# Substitutions in an antibody Fv against a Fretibacterium toxin-antitoxin protein

The target is the cytotoxic translational repressor of a toxin-antitoxin stability system from Fretibacterium.

Target sequence: MMWTVTVMPTAEKQLARIPNPDKGRILAAIVALEDGIEGRDVRPLAGGRDYRLRVGKWRVLMDVDDENLAIYINRVGPRGDVYK

Starting Fv, numbered sequentially along each chain: VH: QVQLVESGAEVKKPGSSVKVSCKASGGSLNDRPVSWVRQAPGQGPEWMGGIIPEVGITKYAPKFQGRVTITADDFAGTVYMELSSLRSEDTAMYYCAKAAGLIFTYYIDVWGKGTTVTVSS VL: QSVLTQPPSVSAAPGQKVTISCSGSSSNIGRLDVSWYQQLPGTAPKLLIYDNNKRPSGIPDRFSGSKSGTSATLGITGLQTGDEADYYCGTNDPSSLERYVFGGGTKLTVL

Structure prediction before any mutation:
């Protein structure tokens, strides 16, 4: 069963400003989430409702909806900035 | 106004390969995924696969996995689709198309004019 | 073998209205957005409706879309002879590992 992955408008704008090769690595990691989060560098955030995918120095904040097999990419940024 | 134009129509023999190119005018190909969609005579469209051109990430529909290769030349502003081991069932109109989002699950926003590939012995 | 089922044809007189259905499953239409495409004779398909019910610029408001349960509906009011075309629904289908699928199409005839 494939997961649906949606890059939300804020994350899309943030990705547009990231130069290659890091943009490419982040996009590849996001596309790979279609196979699910198991075995990936994903951790729950405090409270358990949101998740963080790590791609090198970058962090991808996402909502994971197990019931609907859907992942929403909300923010992308460097470790120090993405949580703000 | 982005317009997408595929390379010219081709007639091919069974067992051979075809490589179709796609170029944009009035914009670029690298800002969104580029998909290839075919339509056999009298049938509906069928998504074959796509590429995110700036970064080279590809995905293929299961039916075409192993026979289709999609590549991009960012310098030339061109996307290519190569279909191998052709058979008569591959006779169709082939379109390049741009998706609306950053990855392949988004709707198709802009369609090319299409090009015919005919496979006959 | 489309996972999205459409009636093969519909017809109505000029000025009347018609609906075109697209039946899917809980794994696609039941949770994912639907788009509609119009293909006039001899032309490439054109985006008509996206995100279930939104119209791109230039599409008149007599074209509408809706979704309920596992089915989507394209509505066309004030039919014109220029509306004669094939109409396709489209969405993602995770259960078949398809990033995008189209319905089999519906031929609209304006009589």
């Amino acid at each position: 069963m494939m997961w649906t992955v949606t890059v939300m408008p804020t994350a899309e704008k943030q990705l547009a400003r990231i130069p290659n090769p890091d943009k490419g690595r982040i996009l590849a990691a996001i596309v790979a989430l279609e196979d699910g989060i198991e075995g990936r560098d994903v951790r729950p955030l405090a409270g358990g409702r949101d998740y963080r995918l790590r791609v090198g120095k970058w962090r991808v904040l996402m909502d994971v909806d197990d019931e609907n097999l859907a992942i929403y990419i909300n923010r992308v940024g460097p470790r120090g900035d993405v949580y703000k | 106004q982005v317009q997408l134009v595929e390379s010219g129509a081709e007639v091919k023999k069974p067992g051979s390969s075809v490589k179709v190119s796609c170029k944009a005018s009035g914009g670029s190909l690298n800002d969104r995924p580029v998909s290839w969609v075919r339509q056999a005579p009298g049938q509906g469209p069928e998504w074959m696969g796509g590429i995110i051109p700036e970064v080279g990430i590809t995905k293929y529909a299961p039916k075409f996995q192993g026979r289709v290769t999609i590549t991009a030349d960012d310098f030339a502003g061109t996307v290519y689709m190569e279909l191998s081991s052709l058979r008569s069932e591959d006779t169709a109109m082939y379109y390049c198309a741009k998706a609306a989002g950053l990855i392949f699950t988004y709707y198709i926003d802009v369609w090319g004019k299409g090009t015919t590939v005919t496979v006959s012995s | 073998q489309s996972v999205l089922t459409q009636p093969p044809s519909v017809s109505a007189a000029p000025g009347q209205k018609v609906t075109i259905s697209c039946s899917g499953s809980s794994s696609n239409i039941g949770r994912l957005d639907v788009s509609w495409y119009q293909q006039l004779p001899g032309t490439a398909p054109k985006l008509l409706i996206y995100d279930n019910n939104k119209r791109p610029s230039g599409i008149p408001d007599r074209f509408s879309g809706s979704k309920s349960g596992t089915s989507a509906t394209l509505g066309i009011t004030g039919l014109q002879t220029g509306d004669e075309a094939d109409y396709y629904c489209g969405t993602n289908d995770p259960s078949s590992l398809e990033r995008y699928v189209f319905g089999g199409g519906t031929k609209l005839t304006v009589l």

All structures and binding effects described here are computed predictions, not measurements.

Variant 1. Light-chain L32P and R99K replace a leucine resting on target T4 and an arginine that packs against target M2 and pairs with target E34. The variant is predicted to bind about as well, so the starting design remains the incumbent. Lysine keeps the charge and both contacts, while proline only grazes T4 and heavy-chain T105 loses a hydrogen bond.

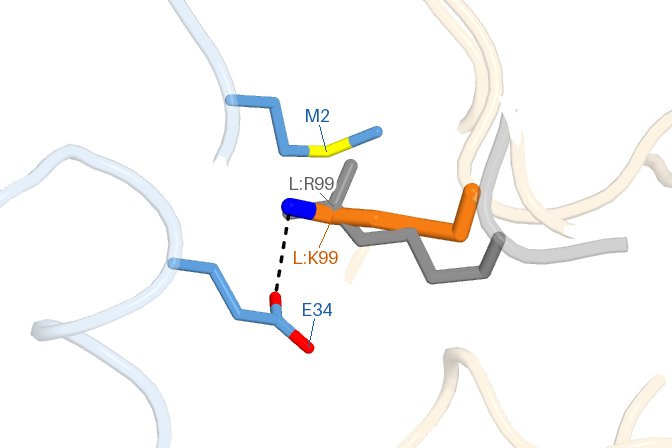
Light-chain R99K beside target M2 and E34, with the old side chain gray, the new one orange and target residues blue. The close-ups each come from a single predicted structure, whose polar contacts are dashed; some don't hold up in repeat predictions, and the text doesn't count them.

Variant 2. Heavy-chain R32I and I57L alter a salt bridge to target E12 and a contact with target A28. The model suggests lower affinity, and both are dropped. Isoleucine makes no stable contact, leucine meets target V31, and the pose shifts. Losing the charge pair may matter, but the effects cannot be separated.

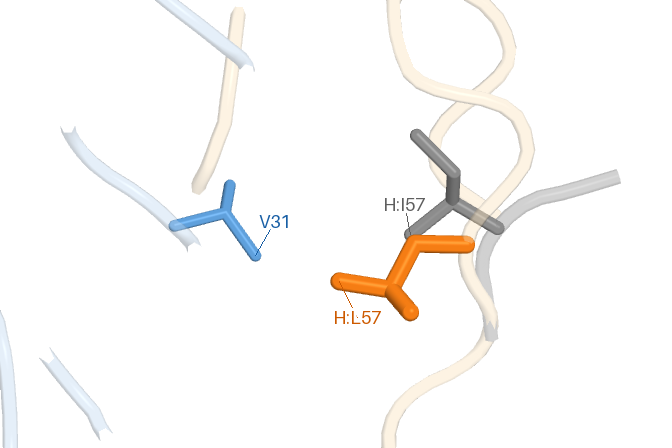
Heavy-chain I57L near target V31, with the old binder superimposed on the new pose.

Variant 3. Light-chain R99G removes the side chain that touches target M2 and E34. Predicted affinity falls, and the incumbent stays. Glycine holds neither contact. Since lysine was tolerated, this position probably needs a long, positive side chain.

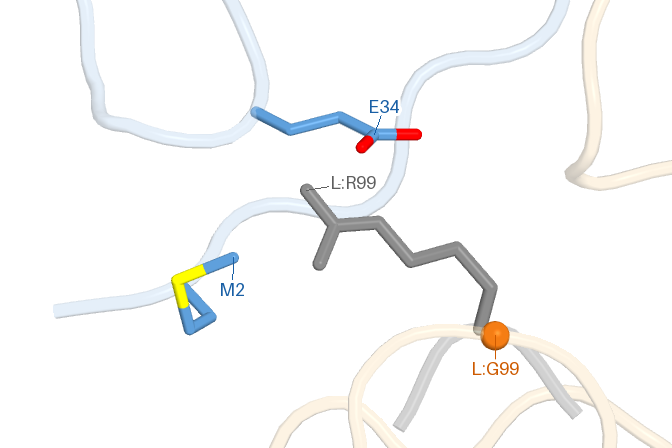
Light-chain R99G with target M2 and E34.

Variant 4. Heavy-chain L102Y and Y106K both lie in CDR-H3. The leucine packs on target E12 and L15; the tyrosine lies against target T6 and hydrogen-bonds to the V7 backbone. Modelled binding improves, making this the incumbent. Y102 extends the packing to target L27, while K106 brushes V7 and E12, plausibly offering useful charge near the glutamate. Heavy-chain D31 also takes over from heavy-chain E54 in pairing with target K23.

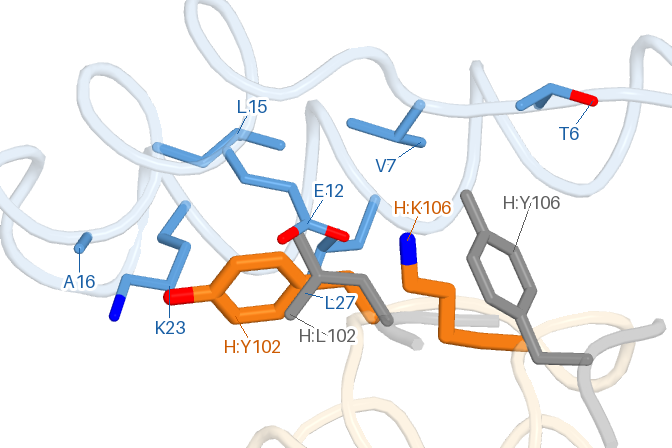
Heavy-chain L102Y and Y106K among target T6, V7, E12, L15, A16, K23 and L27.

Variant 5. Heavy-chain K106Y restores tyrosine where lysine lightly touches target V7 and E12. The prediction is a large impairment, so lysine is kept. Tyrosine regains its V7 hydrogen bond, but heavy-chain D31 loses target K23 and heavy-chain T105 loses the target V5 backbone. This reversal shows that K106 matters alongside Y102, perhaps through its charge.

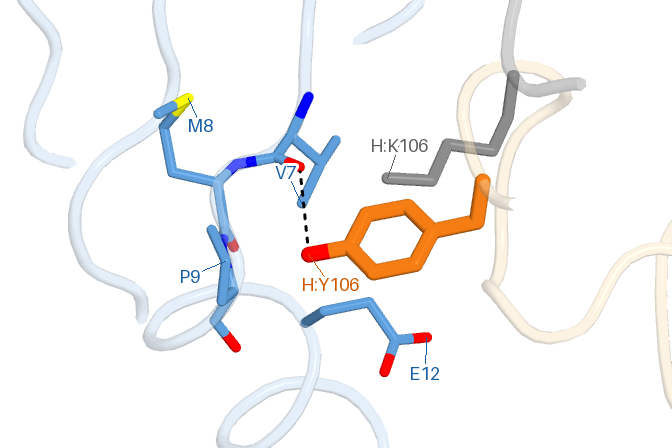
Heavy-chain K106Y with target V7, M8, P9 and E12.

Variant 6. Heavy-chain D31S and Y102W change the partner of target K23 and the ring against target E12, L15 and L27. This variant is expected to bind much worse and is set aside. Tryptophan adds hydrogen bonds to E12 and packing on target A16 and K23, but serine loses the salt bridge. Extra contacts need not outweigh a lost charge pair, though either substitution could be responsible.

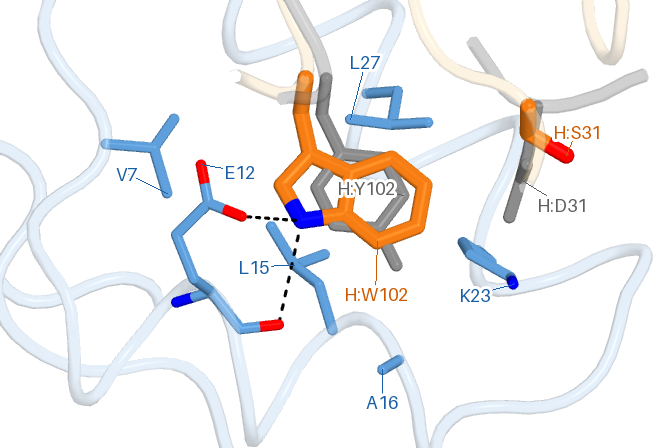
Heavy-chain Y102W and D31S, shown with target V7, E12, L15, A16, K23 and L27.

Variant 7. Heavy-chain N30D changes a residue with no stable target contact, and heavy-chain Y102R replaces the ring on target E12, L15 and L27. The model suggests far lower affinity, and neither is kept. D30 remains unengaged. Arginine forms a salt bridge with E12 but leaves both leucines, suggesting that charge poorly replaces hydrophobic cover here.

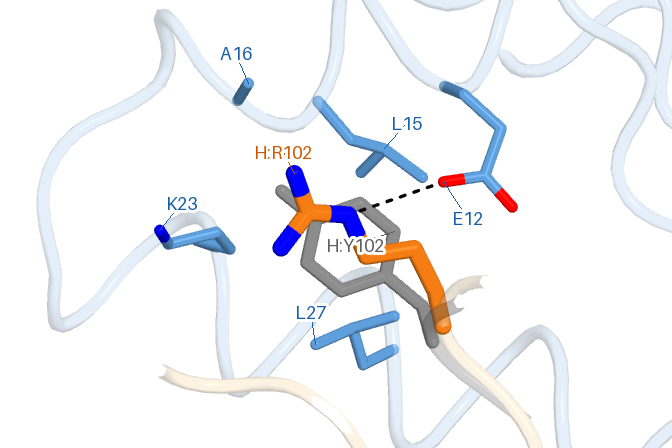
Heavy-chain Y102R against target E12, L15, A16, K23 and L27.

Variant 8. Light-chain P94W replaces a CDR-L3 proline that sits against target M2. Computed affinity is lower, so proline stays. Tryptophan lies instead on target T4, N68 and L69, and light-chain R31 loses its hydrogen bond to T4. The bulky ring may crowd that neighbor.

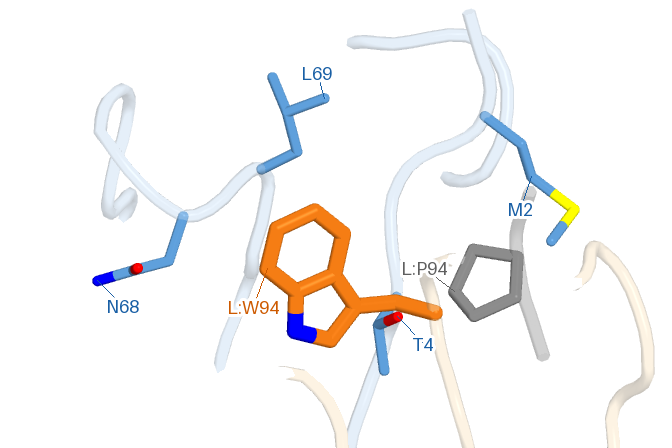
Light-chain P94W among target M2, T4, N68 and L69.

Variant 9. Heavy-chain P53T and T105K accompany light-chain P94E and R99G. P53 has no stable contact, T105 bonds to the target V5 backbone, P94 touches target M2, and R99 engages M2 and target E34. Modelled binding worsens sharply, and all four are discarded. K105 pairs with E34 but gives up the backbone bond, E94 meets target T4, and T53 and G99 are unengaged. The new salt bridge apparently cannot offset the losses, which include R99G, already unfavorable alone.

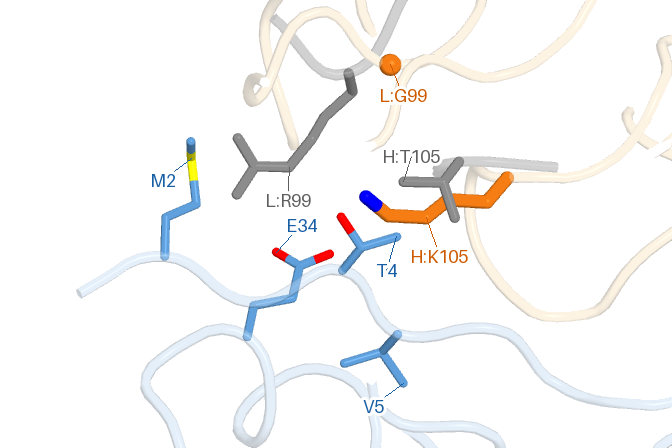
Heavy-chain T105K and light-chain R99G with target M2, T4, V5 and E34.

Variant 10. Heavy-chain E54A shortens a CDR-H2 glutamate that packs against and hydrogen-bonds to target N20. The prediction is little change, and the incumbent stands. Alanine only skims N20. The hydrogen bond seems to give little net benefit, perhaps because glutamate must shed water to form it.

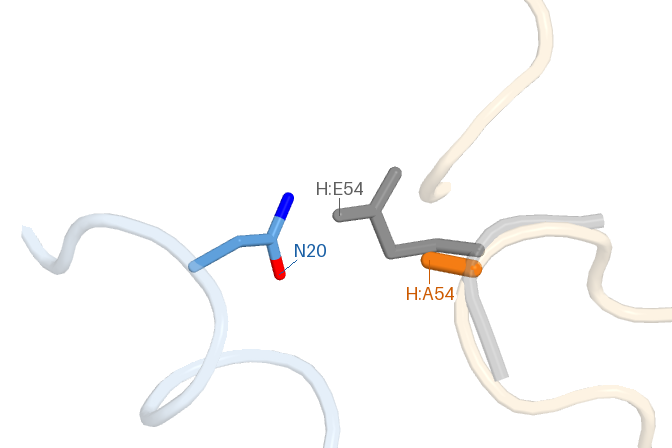
Heavy-chain E54A beside target N20.

Variant 11. Heavy-chain P53T joins light-chain R31N, L32N and R99G. P53 is unengaged, R31 hydrogen-bonds to target T4 and the N68 backbone, L32 rests on T4, and R99 meets target M2 and E34. The variant is predicted to bind far worse and is not retained. N31 keeps only the N68 bond, N32 scarcely reaches T4, and T53 and G99 hold nothing. A thinner light-chain interface probably adds to the cost of R99G.

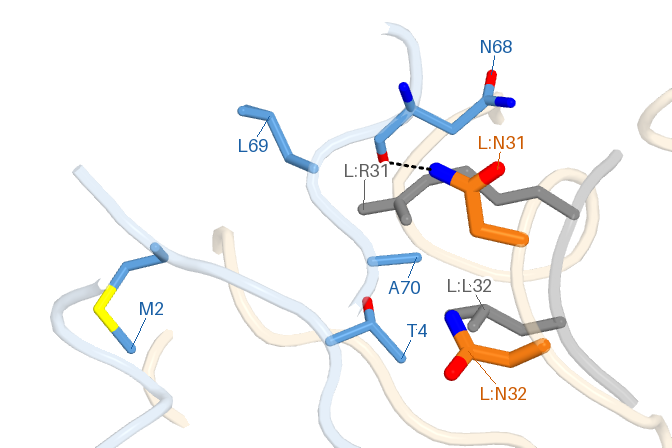
Light-chain R31N and L32N near target M2, T4, N68, L69 and A70.

Variant 12. Heavy-chain Y102E and K106Y replace the ring on target E12, L15 and L27 and the lysine near target V7 and E12. The model suggests much lower affinity, so the incumbent continues. The pose shifts: E102 pairs with target K23 but leaves L27, and Y106 makes only glancing contacts. K106Y was already costly alone, and placing an acid beside E12 may add repulsion.

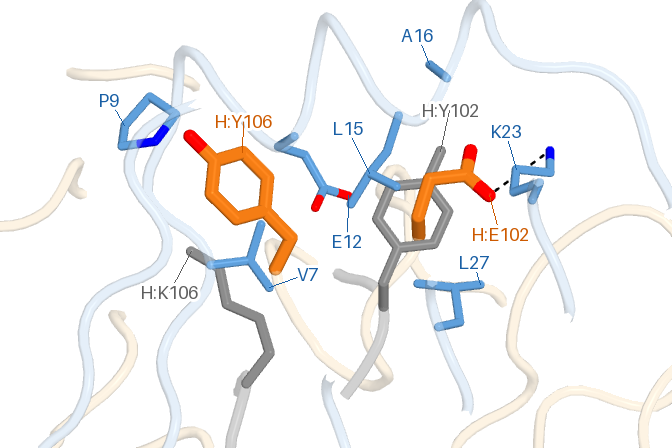
Heavy-chain Y102E and K106Y with target V7, P9, E12, L15, A16, K23 and L27.

Variant 13. Heavy-chain E54L puts a hydrophobic side chain in place of the glutamate bonded to target N20. Predicted affinity rises, and this becomes the incumbent. Leucine packs across target N20, K23 and G24. Since alanine brought no gain, the benefit probably comes from covering this helical surface, where glycine leaves room, rather than simply from removing charge.

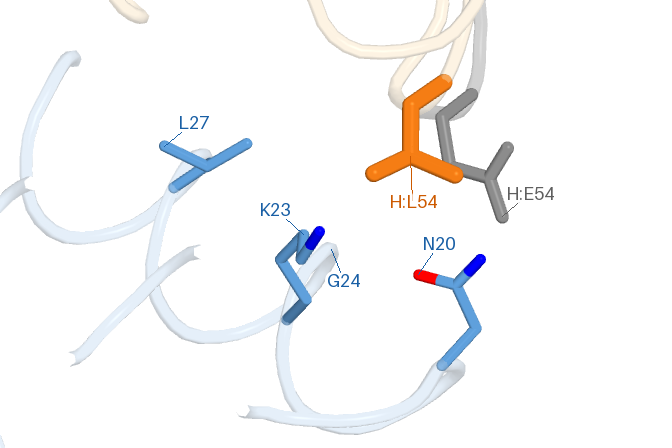
Heavy-chain E54L against target N20, K23, G24 and L27.

Variant 14. Light-chain N92Y, P94S, E98T and Y100W remodel CDR-L3. Of the old residues, only P94 has a stable contact, with target M2. Modelled binding improves, and all four enter the incumbent. Y92 and S94 pack on target T4, T98 and W100 remain unengaged, and heavy-chain K106 settles against target E12. Light-chain R99 loses M2 but keeps target E34. Better coverage of T4 may help, although no single substitution can be credited.

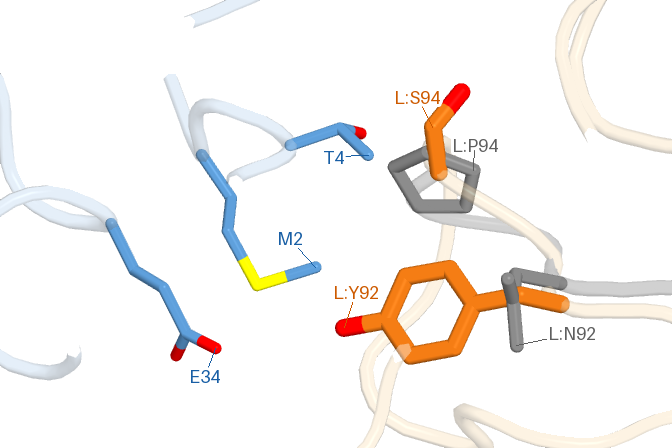
Light-chain P94S and N92Y with target M2, T4 and E34.

Variant 15. Heavy-chain I103Y, T105R and K106Y accompany light-chain R99L. I103 packs on target V5, V7, I30 and V31, T105 bonds to the V5 backbone, and K106 and R99 pair with target E12 and E34, respectively. The prediction is a severe impairment, and none is kept. Y103 preserves the packing and hydrogen-bonds to E34, but R105 only brushes the target strand, Y106 merely packs on E12, and L99 is unengaged. Losing two salt bridges and a backbone bond is the likely cause.

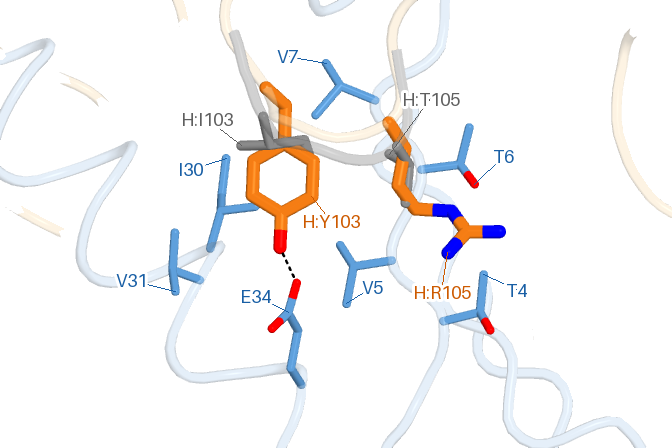
Heavy-chain I103Y and T105R among target T4, V5, T6, V7, I30, V31 and E34.

The best design is variant 14, predicted to bind far better than the start, with a confidently modelled interface. It carries heavy-chain E54L, L102Y and Y106K and light-chain N92Y, P94S, E98T and Y100W.

Final sequence: VH: QVQLVESGAEVKKPGSSVKVSCKASGGSLNDRPVSWVRQAPGQGPEWMGGIIPLVGITKYAPKFQGRVTITADDFAGTVYMELSSLRSEDTAMYYCAKAAGYIFTKYIDVWGKGTTVTVSS VL: QSVLTQPPSVSAAPGQKVTISCSGSSSNIGRLDVSWYQQLPGTAPKLLIYDNNKRPSGIPDRFSGSKSGTSATLGITGLQTGDEADYYCGTYDSSSLTRWVFGGGTKLTVL

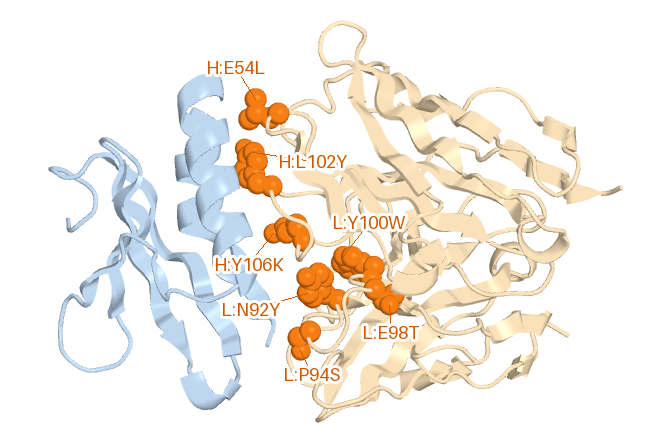
The whole final complex, with the target pale blue, the binder pale orange and side chains that differ from the start as orange spheres.

For this target, the predictions favor hydrophobic cover bordered by complementary charges. In the heavy chain, that means leucine at 54 over target N20, K23 and G24, tyrosine at 102 over target L15 and L27, and a nonpolar residue such as isoleucine at 103 against target V5, V7, I30 and V31. Heavy-chain T105 bonds to the V5 backbone, while light-chain Y92 and S94 cover target T4.

The favored charges are lysine at heavy-chain 106 for target E12, a long basic residue at light-chain 99 for target E34, and aspartate at heavy-chain 31 for target K23. The evidence is firmest for heavy-chain 54 and 106 and light-chain 99, each tested alone. The predictions argue against tyrosine at heavy-chain 106, glycine at light-chain 99 and tryptophan at light-chain 94 and, less directly, against charged residues at heavy-chain 102 or 105.